How could a small helical binder cover aromatic side chains while also satisfying the charges and backbone groups beside them? That was the problem posed by an ESAT-6-like protein from Bacillaceae, at a site formed by two helices and their connecting loop. All structures and binding effects here were computed rather than measured, and should be read as predictions.

Target sequence: MAQIRMTPEELRTEANETRTDASSYQDLLQRGDARIDKLGSTWEGEAFQGFAAQWQDKRKHVEELIQLYEELSAQTDDIANVVETTDQEIRSRIGY

Starting minibinder, 64 residues: MPELTPEQRALARASVRNLKRFIRTGNPESFDAAIDAAEEFVESAERDGIDADEVLVEERRRVR

Modelled complex:
């Protein structure tokens, strides 16, 4: 199978899509936190405390996903920069 | 134990079942459904003088 090189532009597009996904997960956390806060203002007791604890447990996993996506996005941007810099260096050496 | 209307029983059951599904799967739609049912149940139960928290604790122990 022939390998296809991605251009810096294509790599940055992938990085932006990854950041958009991370933003969607961030919105999920914010929405869930707000719902728990609203519910807690009117509902107190053992059942609510258990409900809130389960949300807190699962939100830690979503936070890990956000961090992973942000790291992947940054790495993809770094690769795009390396490809662009390498291409510029080659052109400088051969006179383009 | 206070008698629940069929609608109140359905809301309490729906809240707990969707919470259990959220615990099992992490599906945010299940969390939203559990909260929606819980909010409606608590409001209805308080209107009828029912201890909503006690009912939901008991229902949670019953549902697997």
């Amino acid at each position: 199978m022939a390998q296809i090189r991605m251009t810096p532009e294509e790599l940055r597009t992938e990085a932006n899509e990854t950041r958009t996904d991370a933003s969607s997960y961030q919105d999920l956390l914010q929405r869930g936190d707000a719902r728990i806060d609203k519910l807690g203002s009117t509902w107190e007791g053992e059942a609510f405390q258990g409900f809130a604890a389960q949300w807190q447990d699962k939100r830690k996993h979503v936070e890990e996903l956000i961090q992973l996506y942000e790291e992947l996005s940054a790495q993809t941007d770094d690769i795009a920069n390396v490809v662009e810099t390498t291409d510029q260096e080659i052109r400088s050496r051969i006179g383009y | 134990m206070p008698e629940l209307t069929p609608e109140q029983r359905a809301l309490a059951r729906a809240s707990v079942r969707n919470l259990k599904r959220f615990i099992r799967t992490g599906n945010p739609e299940s969390f939203d459904a559990a909260i929606d049912a819980a909010e409606e149940f608590v409001e209805s139960a308080e209107r009828d003088g029912i201890d909503a928290d006690e009912v939901l604790v008991e229902e949670r122990r019953r549902v697997r």

Initially, binder helix 1 lay against target Phe51, Gln54, Trp55 and Lys58. Helix 2 reached from target Leu28 to Trp43, forming salt bridges with Arg35, and helix 3 met the loop region. Each mutant was built from and compared with the best binder so far, called the reference.

In the models, p.Pro28Glu/p.Glu39Gln appeared to compromise binding. Binder Pro28 had rested on target Leu28, and binder Glu39 had paired with target Arg35. The mutant could not be placed reliably; losing either the nonpolar contact or the charge pair may have mattered.

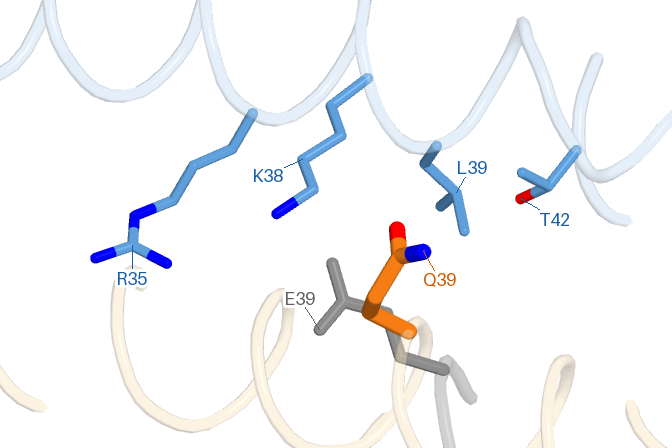
Binder p.Glu39Gln, old side chain gray and new orange, with target Arg35, Lys38, Leu39 and Thr42 in blue. Dashes in these pictures mark polar contacts in a single prediction; the text goes by what most predictions agree on, which may be fewer bonds.

Introducing p.Ile35Leu/p.Ala38Lys lowered predicted affinity. Binder Ile35 had contacted target Arg35 and Phe51, and binder Ala38 target Trp43. No dependable complex emerged, so neither the altered branching nor the long, charged lysine could be singled out.

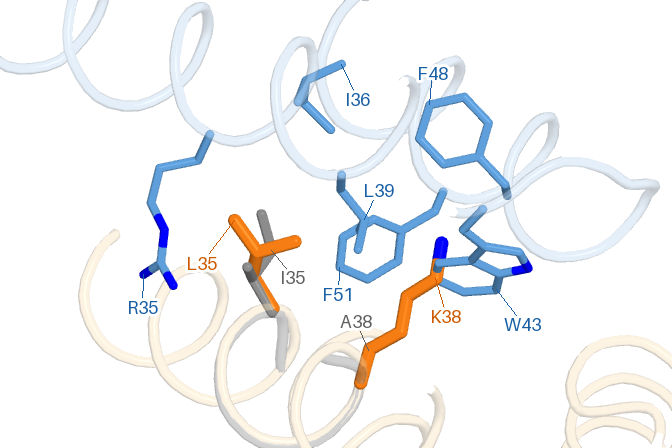
Binder p.Ile35Leu/p.Ala38Lys overlaid on the reference pose, with target Arg35, Trp43 and Phe51.

Predicted affinity for p.Phe22Lys/p.Ile23Val was compromised. Binder Phe22 had lain against target Trp55 and Lys58, and binder Ile23 against target Gln54. The new arrangement was uncertain, but exchanging a ring for a positive charge beside target Lys58 was plausibly unfavorable.

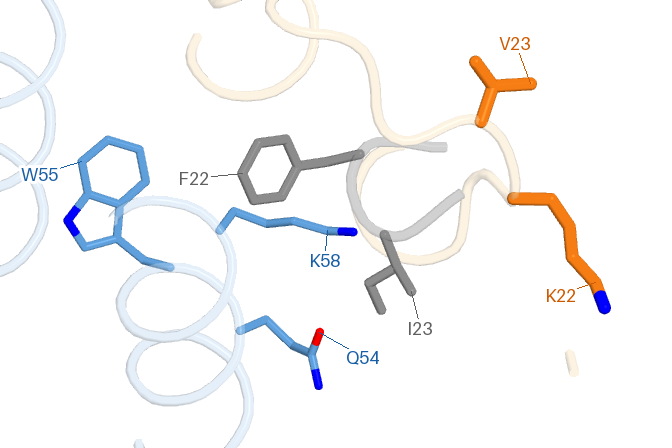
Binder p.Phe22Lys/p.Ile23Val overlaid on the reference pose, with target Gln54, Trp55 and Lys58.

As modeled, p.Glu39Gln/p.Asp53Tyr seemed to weaken binding. Binder Asp53 had hydrogen-bonded to target Trp43 and the backbone of Glu46, Ala47 and Phe48. A small carboxylate suits the exposed amides at the start of a helix, a role tyrosine probably could not fill. Binder Glu39 also lost its charge, and the pose was unresolved.

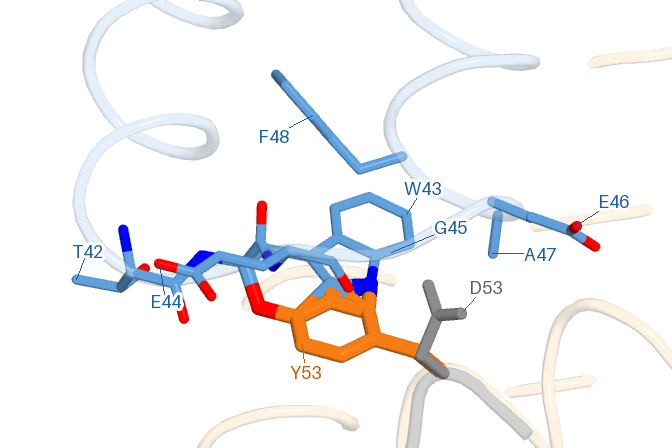
Binder p.Asp53Tyr with target residues Thr42 through Phe48.

Introducing p.Leu19Val/p.Asp53Met reduced computed affinity. Valine shortened a binder side chain that had reached target Phe51, while methionine lacked the oxygens that had engaged the loop region. Without a trustworthy pose, either explanation remained possible.

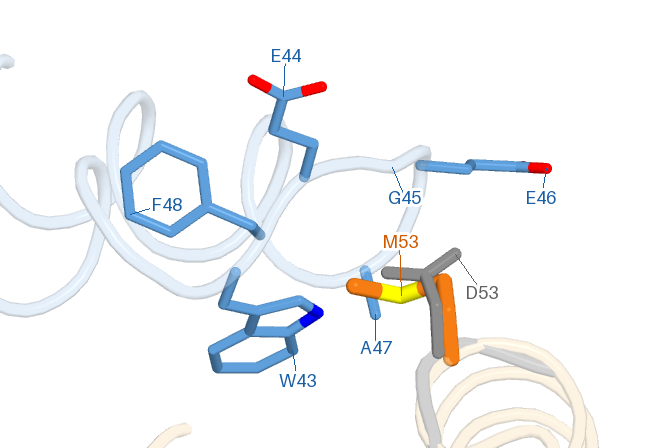
Binder p.Asp53Met overlaid on the reference pose, with target Trp43 through Phe48.

Expected affinity for p.Ile23Gln/p.Glu39Leu was diminished. Binder Ile23, beside target Gln54, became polar, and leucine could not reproduce the salt bridge to target Arg35. The modeling did not establish what contacts took their place.

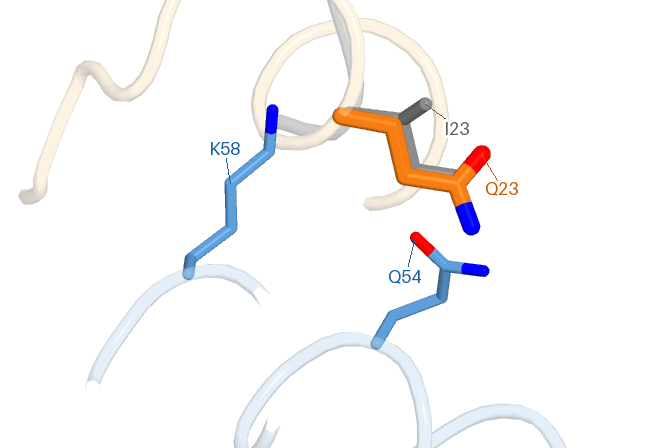
Binder p.Ile23Gln overlaid on the reference pose, with target Gln54 and Lys58.

In the predictions, p.Val57Ile appeared neutral. Both side chains rested against target Glu46 and Ala47, suggesting room for an extra carbon but little reward for it. The starting design remained the reference.

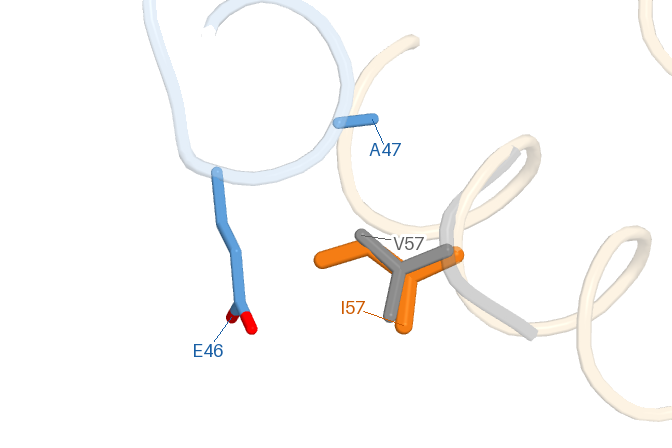
Binder p.Val57Ile with target Glu46 and Ala47.

Putting p.Phe31Arg/p.Asp53Ala into the binder lowered modeled affinity. Binder Phe31 had occupied a nonpolar patch of target Gly32, Ile36, Phe51 and Trp55. Arginine presumably suited it poorly, and alanine removed the loop-binding carboxylate, although the resulting geometry was unclear.

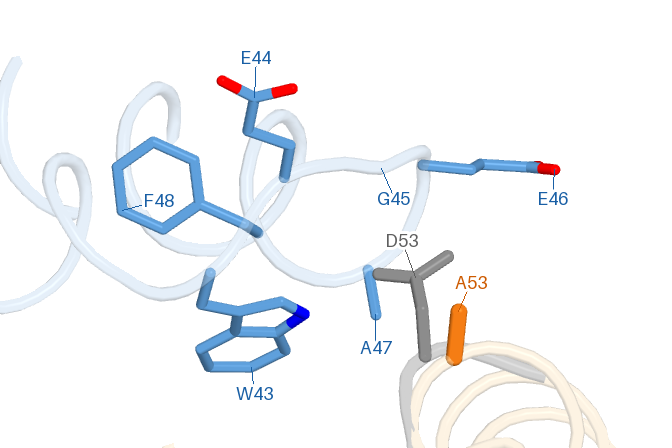
Binder p.Asp53Ala overlaid on the reference pose, with target Trp43 through Phe48.

For p.Ala38Lys alone, predicted affinity was compromised. No convincing pose was found, but this replacement was evidently harmful by itself. The space that binder Ala38 filled against target Trp43 was probably too tight or too nonpolar for lysine.

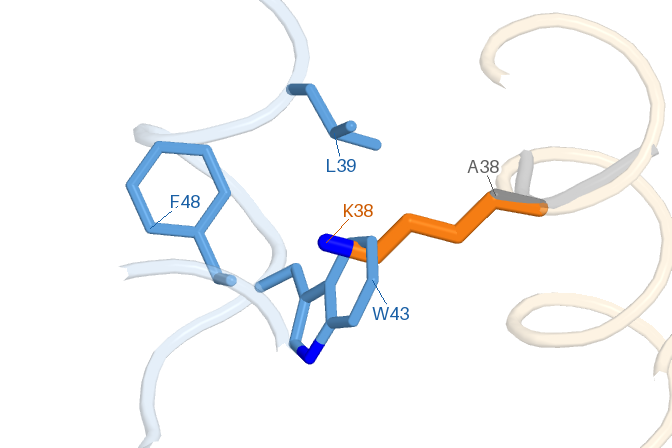
Binder p.Ala38Lys overlaid on the reference pose, with target Leu39, Trp43 and Phe48.

By computation, p.Leu19Ile/p.Phe22Val appeared to impair binding. The original pair had covered target Phe51, Trp55 and Lys58. Both replacements were hydrophobic, suggesting that size or shape also mattered on binder helix 1, though their contacts could not be assigned.

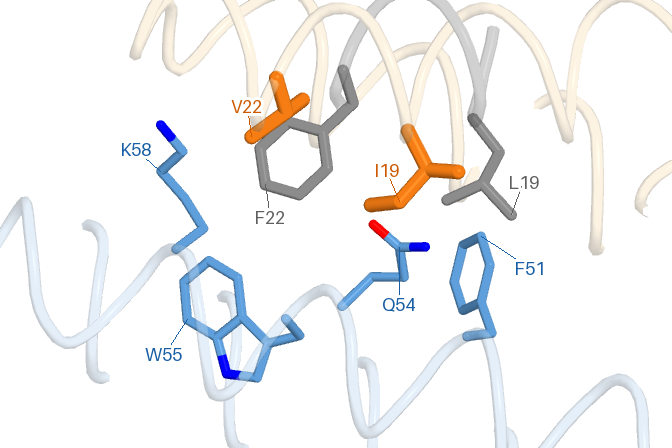
Binder p.Leu19Ile/p.Phe22Val with target Phe51, Gln54, Trp55 and Lys58.

Introducing p.Ala38Lys/p.Glu39Lys decreased expected affinity. The lysine already disfavored near target Trp43 now came with a charge reversal opposite target Arg35. Repulsion was plausible, but the pose was uncertain and the reversal's own cost unknown.

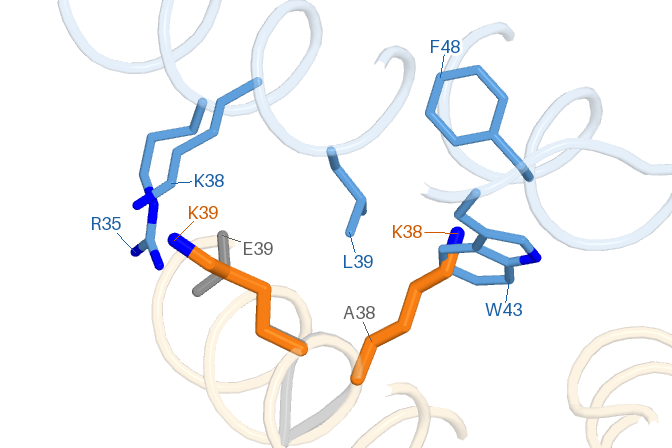
Binder p.Ala38Lys/p.Glu39Lys overlaid on the reference pose, with target Arg35, Lys38 and Trp43.

Computed affinity for p.Ser30Tyr/p.Leu56Ile was essentially unaltered. Binder position 30 made no lasting target contact in either form. Binder Ile56 still met target Trp43 and also reached Ala47, without evident benefit, so the reference stood.

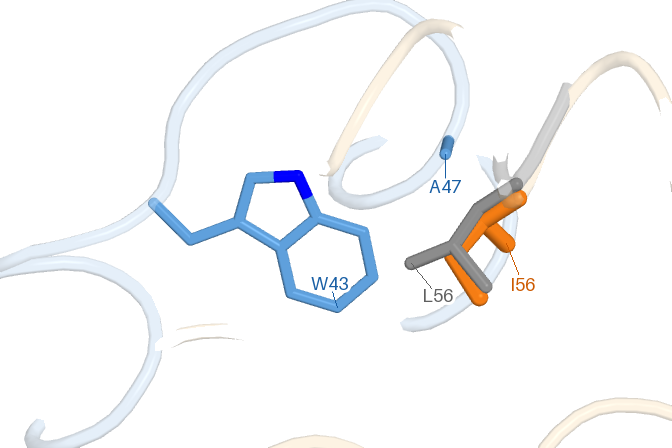
Binder p.Leu56Ile with target Trp43 and Ala47.

In the models, p.Arg60Met appeared to boost binding. Binder Arg60, on helix 3, had only grazed target Gly50 and Phe51, whereas methionine settled onto Ala47 and Phe51. A flexible, uncharged chain probably suited this nonpolar surface better. Target Phe51 also gained binder Ala38 as a partner while losing binder Phe31 and Ala34. This mutant became the reference.

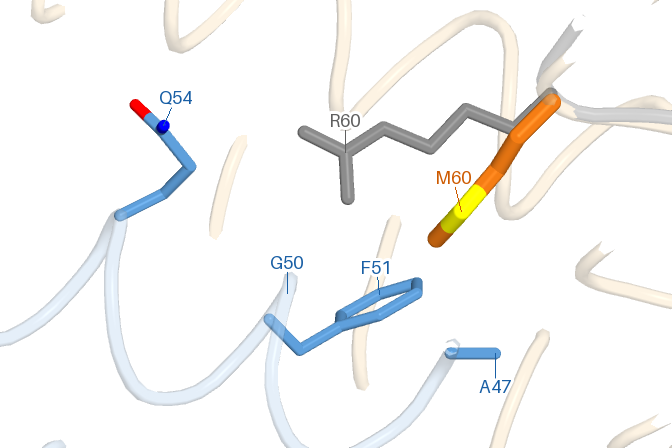
Binder p.Arg60Met with target Ala47, Gly50, Phe51 and Gln54.

Introducing p.Phe31Trp/p.Ile35Glu sharply lowered predicted affinity. Binder Phe31 had fitted against target Ile36 and Trp55, and binder Ile35 against target Arg35 and Phe51. No reliable placement followed; crowding by the larger ring or partial burial of glutamate might have been responsible.

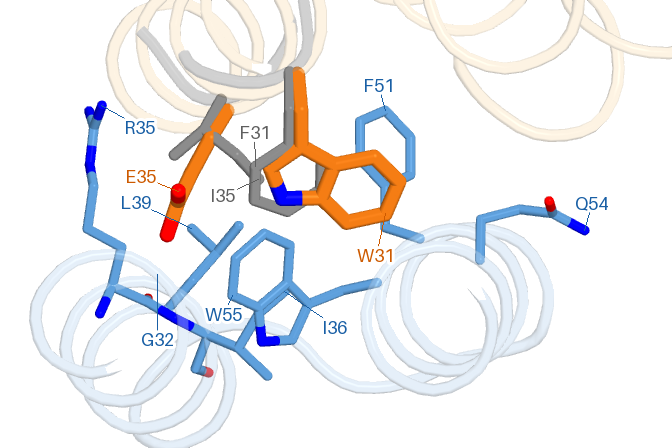
Binder p.Phe31Trp/p.Ile35Glu overlaid on the reference pose, with target Arg35, Ile36, Phe51 and Trp55.

Modeled affinity for p.Ile23Gly/p.Glu46Asp was improved. Binder Gly23 gave up contact with target Gln54 but retained the backbone hydrogen bond to Lys58. Binder Glu46 had merely brushed target Thr42, and aspartate found no steady partner. Although binder Phe31 regained target Gly32, the contacts did not clearly explain the gain. Both replacements were carried forward.

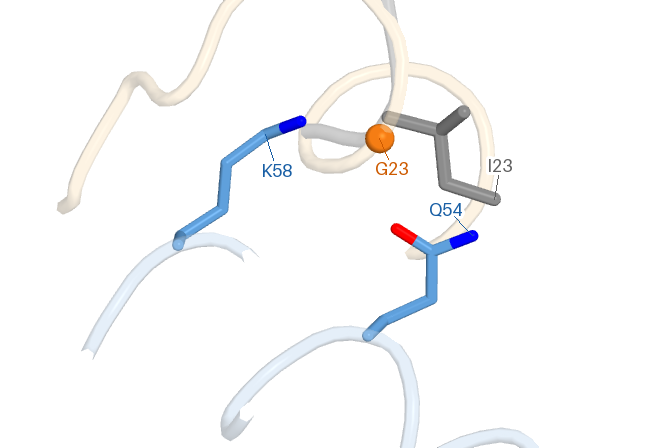
Binder p.Ile23Gly with target Gln54 and Lys58.

As computed, p.Ser15Asp/p.Glu39Ala appeared to compromise binding severely. Binder Ala39 lost the salt bridge to target Arg35 and scarcely reached target Leu39. Binder Asp15 brought a charge to the fringe of target Trp43 and Phe51, where serine had skimmed Phe51. Binder Phe22 and Met60 also lost contact with target Gln54 and Phe51, respectively. Either replacement could have contributed.

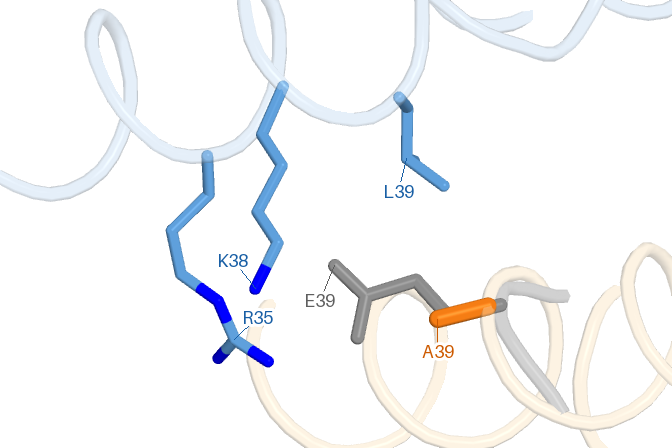
Binder p.Glu39Ala with target Arg35, Lys38 and Leu39.

Introducing p.Leu19His/p.Ile35Val raised predicted affinity. Binder His19 preserved leucine's contacts with target Phe51 and Gln54 and added hydrogen bonding to Gln54, plausibly suiting this boundary between aromatic and polar surface. Binder Val35 stayed against target Arg35 but exchanged Phe51 for Leu39. Binder Ala34 now met target Phe51, and binder Glu39 met target Leu39. Both replacements entered the reference, their contributions unseparated.

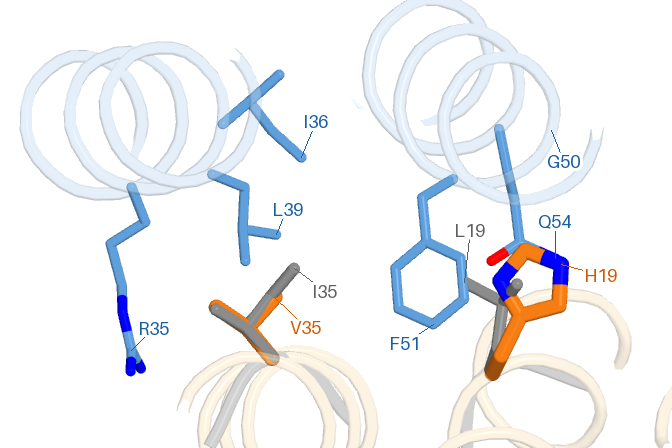
Binder p.Leu19His/p.Ile35Val with target Arg35, Leu39, Phe51 and Gln54.

Expected affinity for p.Asp53Gly/p.Leu56Lys was greatly reduced. Glycine removed the side chain that had hydrogen-bonded to the loop region, and lysine put a charge where binder Leu56 had covered target Trp43. Either could have undermined the complex, which was no longer modeled with confidence.

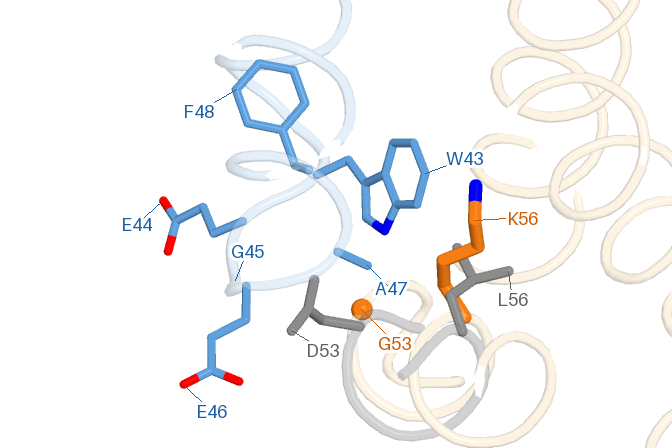
Binder p.Asp53Gly/p.Leu56Lys with target Trp43 through Phe48.

In the predictions, p.Asp32Phe/p.Val57Leu appeared to strengthen binding. Binder Asp32 had formed salt bridges with target Arg31 and Arg35; phenylalanine instead spread across target Leu28, Arg31, Gly32 and Arg35. Aromatic rings can lie against arginine, so broader packing may have outweighed the lost charge pairs. Binder Leu57 kept contact with target Glu46 and Ala47 and may also have helped. Binder Glu39 gained packing against target Lys38, while binder Ala34 left target Phe51. Both replacements were kept.

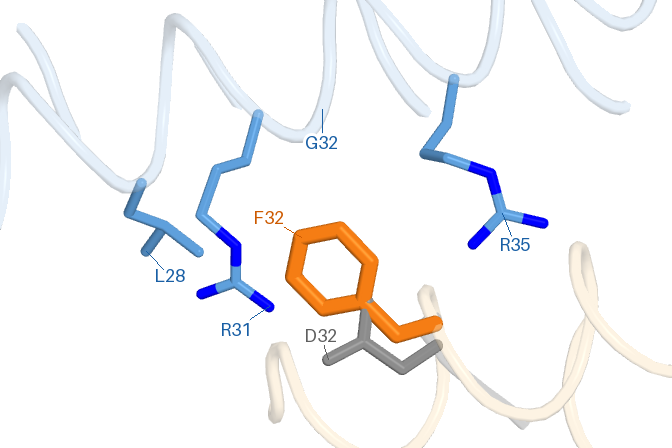
Binder p.Asp32Phe with target Leu28, Arg31, Gly32 and Arg35.

That mutant was the best overall, with a confidently modeled interface and far better predicted binding than the start. It carried p.Leu19His/p.Ile23Gly/p.Asp32Phe/p.Ile35Val/p.Glu46Asp/p.Val57Leu/p.Arg60Met.

Final sequence: MPELTPEQRALARASVRNHKRFGRTGNPESFFAAVDAAEEFVESADRDGIDADEVLLEEMRRVR

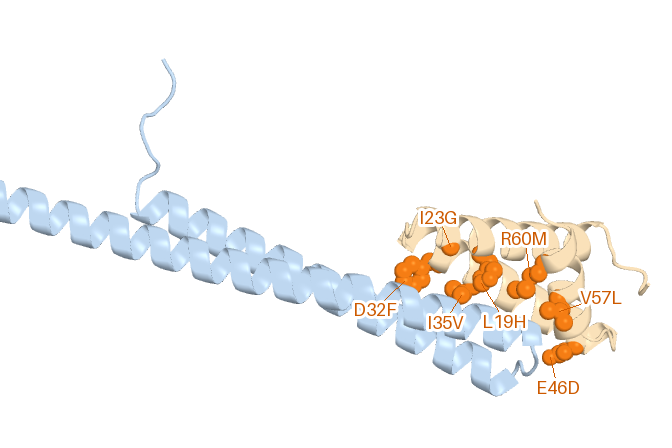
The final complex, target pale blue and binder pale orange, with side chains differing from the start as orange spheres.

The predictions favored a largely nonpolar binder face with well-placed acids: Asp53 at the target's loop and adjoining backbone, and Glu39 opposite target Arg35 and Lys38. Every mutant lacking either fared worse, although each carried another replacement too. The favored face offered phenylalanines at binder positions 22 and 31 around target Trp55, a small Ala38 and aliphatic residues at 42 and 56 against target Trp43, and Met60 over target Ala47 and Phe51, the only gain isolated to one replacement. Paired replacements supported a hydrogen-bonding ring at binder position 19, glycine at 23, an aromatic at 32 and aliphatic residues at 35 and 57. The predictions argued against lysine at binder position 38 and, less directly, against removing the acids at 39 and 53 or placing charges at 22, 31, 35 and 56.